# Designing a minibinder against a YdhG-like protein

The target is a YdhG-like domain-containing protein from Caulobacteraceae.

Target sequence: MAAEPKTRPTDASVDDFLDASPPARQADARAVRDLLSEIAGAPAVMWGPSIVGFGSYSTGGAKPMDWPLLGFSPRKTELVLYFASDFPEREALLERLGKHRSAVSCVYIKRLADIDLAVLRRLAEGSAAWTRAGHTTC

Starting binder: SKEFEELRKELKEVENEEALFEALKRLEKILKASKGMSKEEIKKELEKLLEVAQEKGMEDMQHALFQELRKLN

Predicted starting complex, target first:
């Protein structure tokens, strides 16, 4: 019986992964990597086969699990970025971000040229700070 | 709940990024509507969804579920 797969940090090369990603997204993906690394204060690490993650947090509770503090993945037609769904400025920032779509904690953009990079930075900063502070639902 | 069970079944049939996005939107709606459930009930349902997402390698769904579980712990 095969073990259930879990996303976890790997030794895989982030540069090799980005070099293999769709050419149209490679430049934007490298810019996002640099931005999120700066904000998280942590180097890019592959989490599973396709998440580029930065830092980590614990879900807590009786069965704690680790997940990247910030992360993104270049996809066939979009970049997906992962931001906490509940930090106070999130919705106002998304309204100013530019062209995107979102669901729960996932934010999808086609090109960095479609969005305001300063707003993206604030989204990442807000998400990281909120997650580090360990805010939970009361 | 019935809504969570239907989402879990939907996840097993997801084959592309657009279907995954729609499943994420459905999760979003279910979470907003789950005010009558206890934290423990919601956590149990999210853990069941996480098992499916992990089994199928659905990274976006895994991320969303980890964040929601963090909020409940």

All structures and binding outcomes here are computed predictions, with no experimental measurements behind them.

## The rim and the helix 4 face

Design 1 makes Gln54Asn in binder helix 3, where glutamine rests against target Lys6. Predicted binding is essentially unchanged, so the starting sequence remains the baseline. The shorter amide touches target Pro5 instead, apparently an even trade.

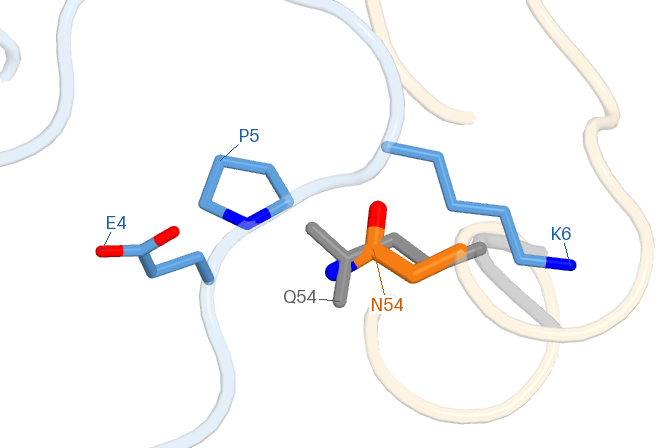
Gln54Asn beside target Glu4, Pro5 and Lys6, with the old side chain gray, the new one orange and target residues blue. These views use one predicted model apiece and draw its polar contacts as dashes; the discussion ignores those that don't recur across predictions.

Design 2 makes Gln67Met in helix 4. The glutamine touches target Ala84 and Ser105 and hydrogen-bonds to Thr131. The substitution is predicted to impair binding. Of those partners, methionine keeps only Ala84, suggesting that this site prefers a hydrogen-bonding side chain.

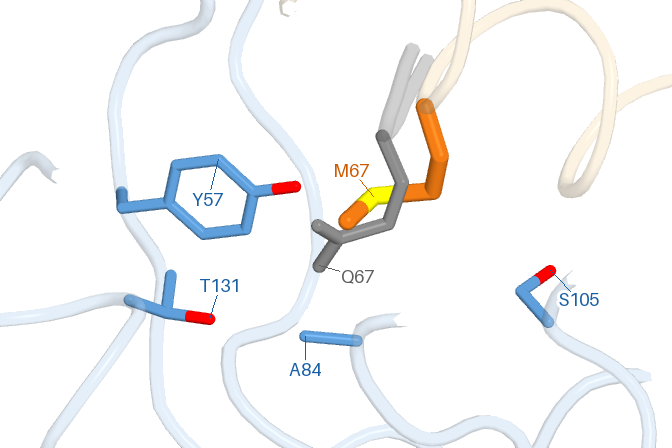
Gln67Met with target Ala84, Ser105 and Thr131.

Design 3, Lys71Arg, replaces a helix 4 lysine that hydrogen-bonds to target Ser85, touches Asp86 and pairs backbones with Thr137. Predicted binding holds level, and the baseline stays. Arginine forms a salt bridge with target Asp86, which may offset the lost hydrogen bonds.

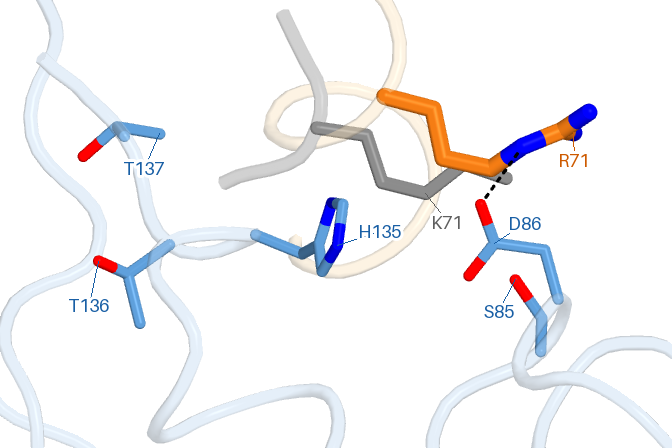
Lys71Arg with target Ser85, Asp86 and Thr137.

## Around target Val104 and Tyr82

Design 4 makes Leu27Arg in helix 2, where leucine lies against target Val104. This is predicted to impair binding greatly. Arginine finds no lasting partner, and binder Phe21 parts from target Arg101, Ser102 and Tyr108. Putting a charge into a hydrophobic contact probably displaces the helix.

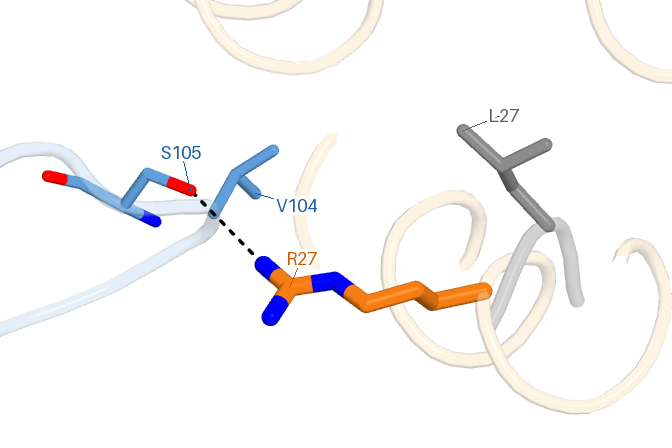
Leu27Arg near target Val104 and Ser105, with the old binder laid onto the new pose.

Design 5, Asp60Val, changes a helix 4 aspartate that pairs with target Arg75 and hydrogen-bonds to Tyr82 and Tyr108. Modelled binding is about the same, and the baseline stands. Valine nestles against target Val80, Tyr82 and Cys106, while binder Glu17 takes up a salt bridge with target Arg75, plausibly compensating.

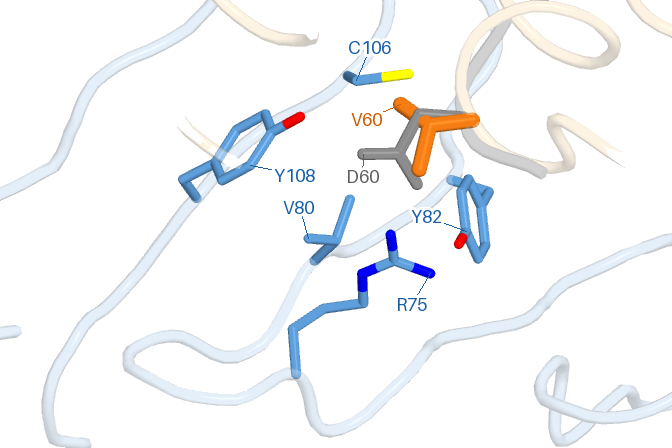
Asp60Val with target Arg75, Val80, Tyr82, Cys106 and Tyr108.

Design 6 makes Glu68Asp in helix 4. The glutamate hydrogen-bonds to target Ser85 and touches Val104. The change is predicted to impair binding. Aspartate only grazes both residues, so the same charge on a shorter side chain seems to lack the reach.

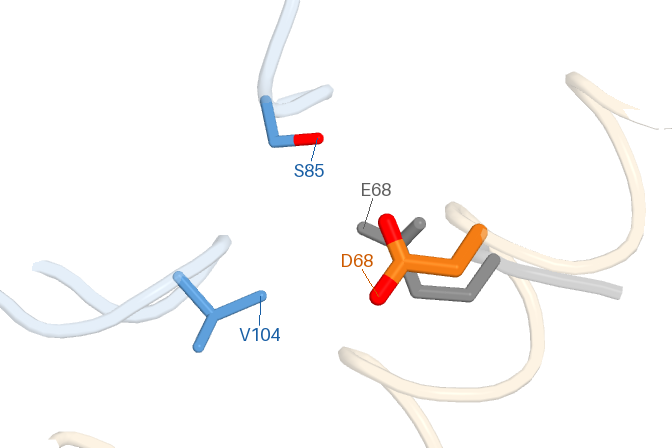
Glu68Asp with target Ser85 and Val104.

Design 7, His63Trp, replaces a helix 4 histidine that hydrogen-bonds to target Trp67 and contacts Tyr82 and Ser105. It is predicted to improve binding and becomes the baseline. Tryptophan gives up the hydrogen bond but spreads across target Ile51, Trp67, Pro68, Leu70, Gly71 and Tyr82. Its larger ring likely fills this mostly hydrophobic pocket better.

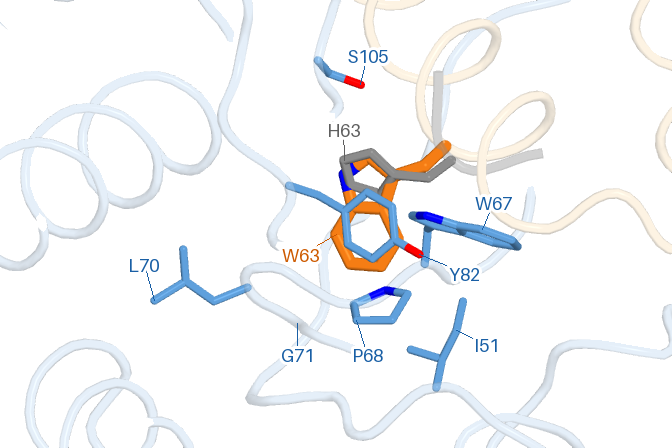
His63Trp with target Ile51, Trp67, Pro68, Leu70 and Tyr82.

## Around target Ser85 and the outer loops

Design 8 combines Glu18Tyr in helix 2 with Lys71His. The glutamate pairs with target Arg101, and the lysine engages target Ser85, Asp86 and Thr137. Together they are predicted to impair binding. Tyrosine makes no stable contact, histidine turns to target Trp130, and binder Arg70 loses its salt bridge to target Asp86. Either substitution could be responsible.

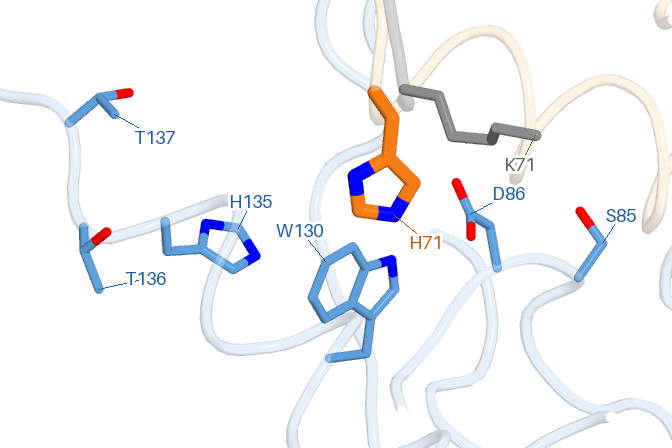
Lys71His with target Ser85, Asp86, Trp130 and Thr137.

Design 9 joins Glu47Met in helix 3 with Gln67Asp. In the baseline, the glutamate hydrogen-bonds to the backbone of target Ala62, and the glutamine to target Tyr57 and Thr131. The pair is predicted to improve binding, and both carry forward alongside His63Trp. Methionine meets target Met65, while aspartate bonds to the side chain and backbone of target Ser85, despite the nearby negative Asp86. The gain may come from either or both.

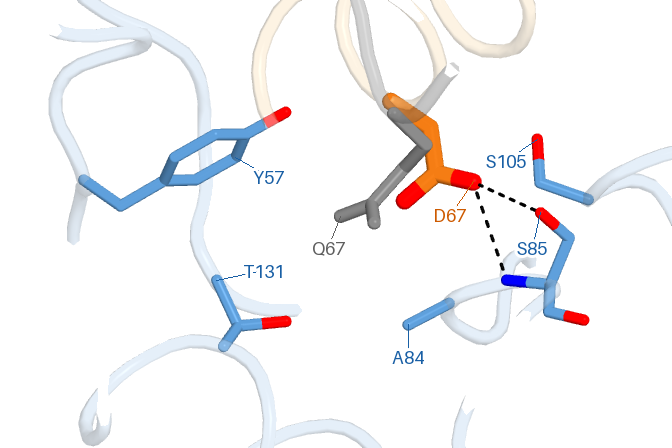
Gln67Asp with target Tyr57, Ala84, Ser85 and Thr131.

Design 10 makes Phe66His and Arg70Asn in helix 4. The phenylalanine lies against target Thr59, Met65 and Trp67, and the arginine engages target Tyr57, Asp86 and the His135 backbone. The combination is predicted to impair binding. Histidine keeps the ring's partners, whereas asparagine reaches only target Tyr57. The lost salt bridge is a plausible cause, though it is not isolated.

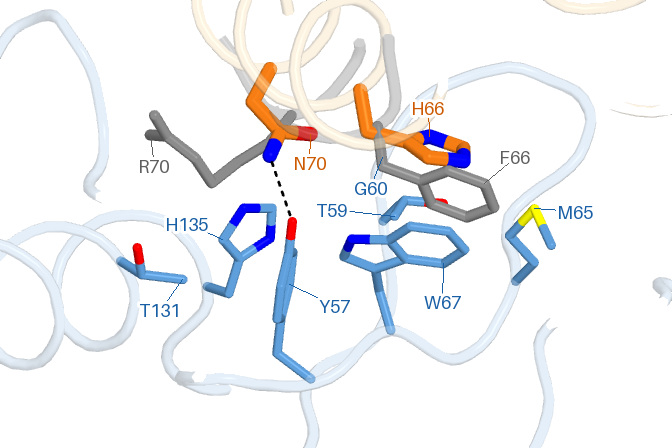
Arg70Asn and Phe66His with target Tyr57, Met65, Trp67 and His135.

Design 11, Glu55Lys, reverses a helix 3 charge that has no regular target partner. Predicted binding hardly moves, leaving the baseline in place. Lysine merely brushes target Glu4, probably too loosely to matter.

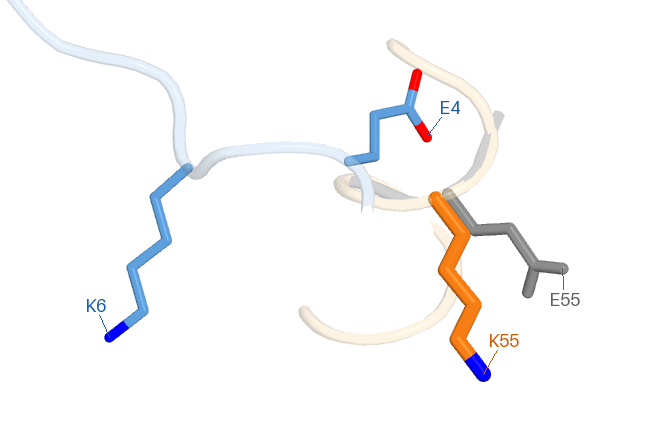
Glu55Lys with target Glu4 and Lys6.

Design 12 makes Glu18Asp, at the salt bridge to target Arg101, and Lys71Tyr, at the bonds to target Ser85 and Thr137. These are predicted to impair binding. Aspartate preserves its bridge, but tyrosine bonds to target Trp130, and binder Arg70 again loses target Asp86. The echo of design 8 suggests that a ring at binder position 71 disturbs its neighbour.

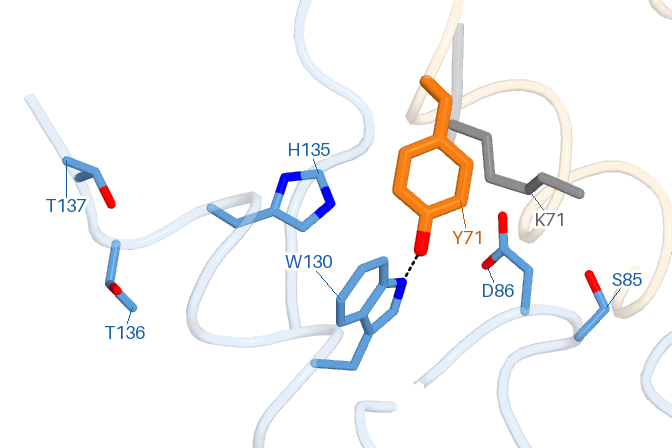
Lys71Tyr with target Ser85, Asp86, Trp130 and Thr137.

Design 13, Asp67Ala, replaces the aspartate that bonds to target Ser85 and touches Ala84 and Ser105. It is predicted to impair binding severely. Alanine scarcely reaches target Ser105, and binder Leu50 and Glu59 also lose contacts. Together with design 2, this points to binder position 67 as a polar anchor.

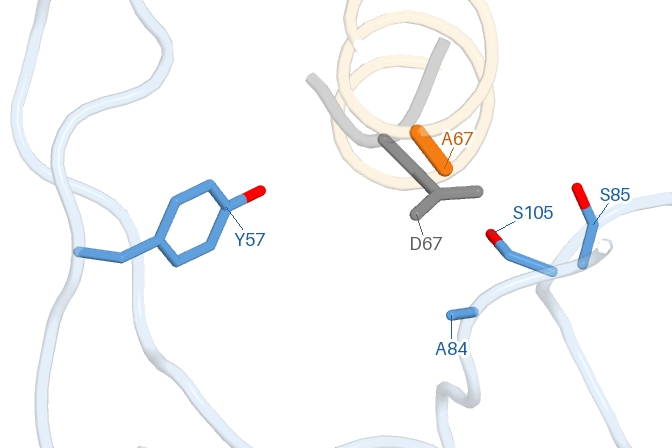
Asp67Ala with target Ala84, Ser85 and Ser105.

Design 14 combines Gln62Glu and Lys71Met in helix 4. The glutamine bonds to target Thr7 and touches Trp67, while the lysine engages target Ser85, Asp86 and Thr137. Computed binding is similar, and neither is adopted. Glutamate keeps the same partners. Methionine loses target Ser85 but retains Asp86 and the backbone pairing with Thr137, so a flexible chain may matter more here than charge.

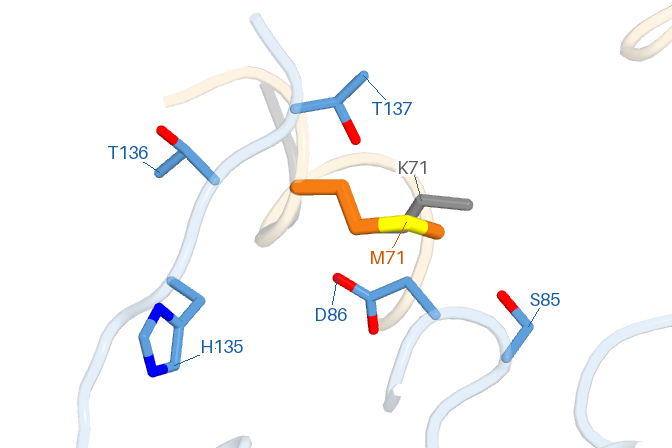
Lys71Met with target Ser85, Asp86 and Thr137.

## Around target Ser50 and Tyr57

Design 15 makes Glu59Asp and Phe66Pro in helix 4. The glutamate contacts target Pro49, Ser50, Ile51 and Arg75, and the phenylalanine covers target Thr59, Met65 and Trp67. This pairing is predicted to impair binding. Aspartate keeps the salt bridge to target Arg75 but loses Pro49 and the Ser50 backbone, while proline loses target Thr59. Lacking a backbone NH, proline may also distort the helix.

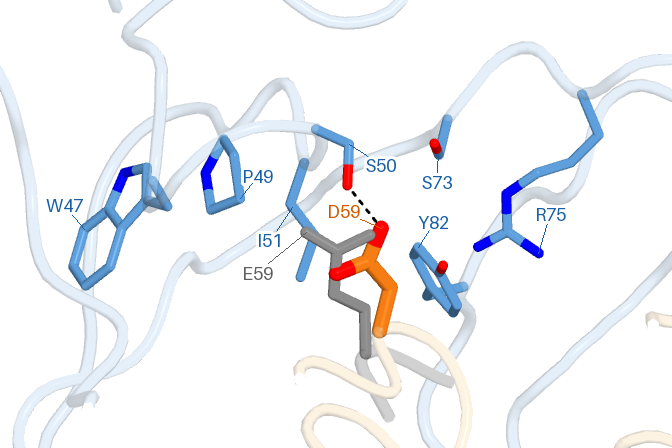
Glu59Asp with target Pro49, Ser50, Ile51 and Arg75.

Design 16 pairs Lys39Arg in helix 3 with Glu59Ile. The lysine skims target Thr137 and Cys138, and the glutamate bonds to target Ser50 and Arg75. Predicted binding is little changed, so the baseline holds. Arginine bonds to the backbone of target Thr137, and isoleucine rests on target Ser50 and Ile51, perhaps balancing the lost polar contacts.

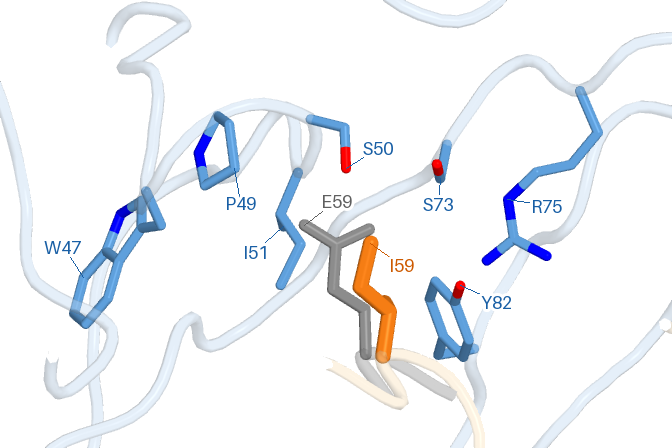
Glu59Ile with target Pro49, Ser50, Ile51 and Arg75.

Design 17 makes Phe66Tyr and, at the binder's tail, Asn73His. The phenylalanine touches target Thr59, Met65 and Trp67, and the asparagine bonds to the target backbone at Thr59 and Gly60. The predicted effect is neutral, and neither is kept. Tyrosine preserves the packing and gains a backbone hydrogen bond with target Tyr57, while histidine keeps the bond to target Thr59. Both appear to be adequate substitutes.

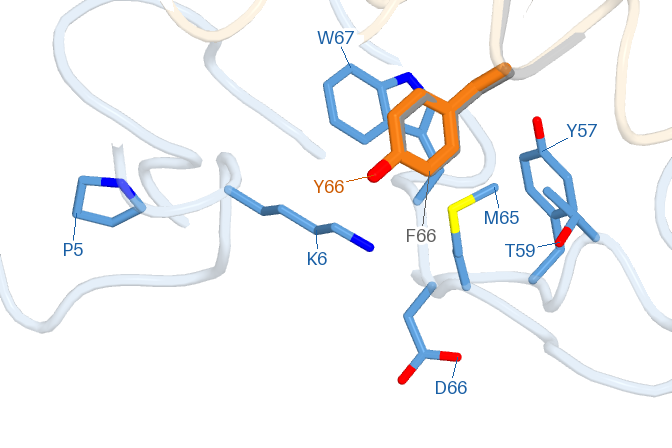
Phe66Tyr with target Tyr57, Thr59, Met65 and Trp67.

Design 18 combines Leu24Phe in helix 2 with Arg70Lys. The leucine touches target Val104 and Cys106, and the arginine engages target Tyr57, Asp86 and His135. The substitutions are predicted to impair binding sharply. Phenylalanine adds target Ala103, while lysine lies against target Tyr57 and Thr131 without arginine's salt bridge or hydrogen bond. Those losses, crowding by the new ring, or both could explain the result.

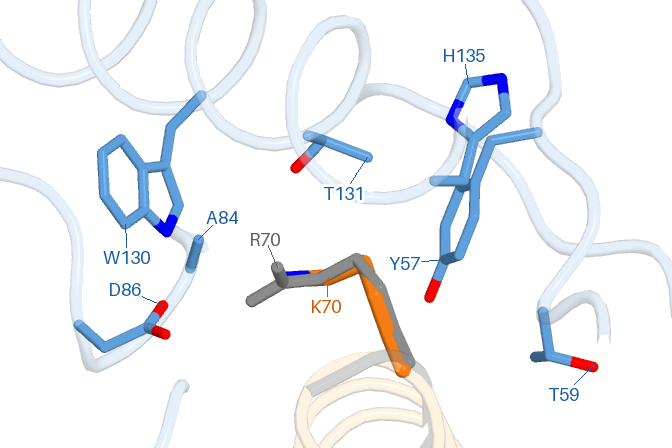
Arg70Lys with target Tyr57, Asp86, Thr131 and His135.

## The whole interface

The best binder is design 9, carrying Glu47Met, His63Trp and Gln67Asp. Together these are predicted to improve binding greatly over the start.

Final binder: SKEFEELRKELKEVENEEALFEALKRLEKILKASKGMSKEEIKKELMKLLEVAQEKGMEDMQWALFDELRKLN

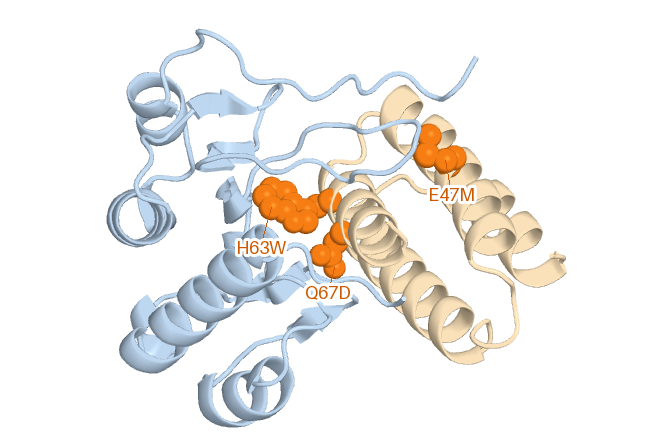
The final complex, with the target pale blue, the binder pale orange and the substituted side chains as orange spheres.

The predictions favor a binder whose helix 4 places tryptophan at position 63, between target Trp67 and Tyr82, and a hydrogen-bonding residue at 67, such as aspartate facing target Ser85. They also favor glutamate's reach at binder position 68 and leucine at 27, against target Val104. With less certainty, because the changes come in pairs, they support methionine at binder position 47, phenylalanine or tyrosine at 66, and arginine at 70.

Binder position 71 appears to suit a long, flexible side chain, while 54, 55 and 60 tolerate the replacements tried. The models argue against arginine at 27, methionine or alanine at 67, and aspartate at 68. More tentatively, they disfavor extra bulk at 24, proline at 66 and rings at 71.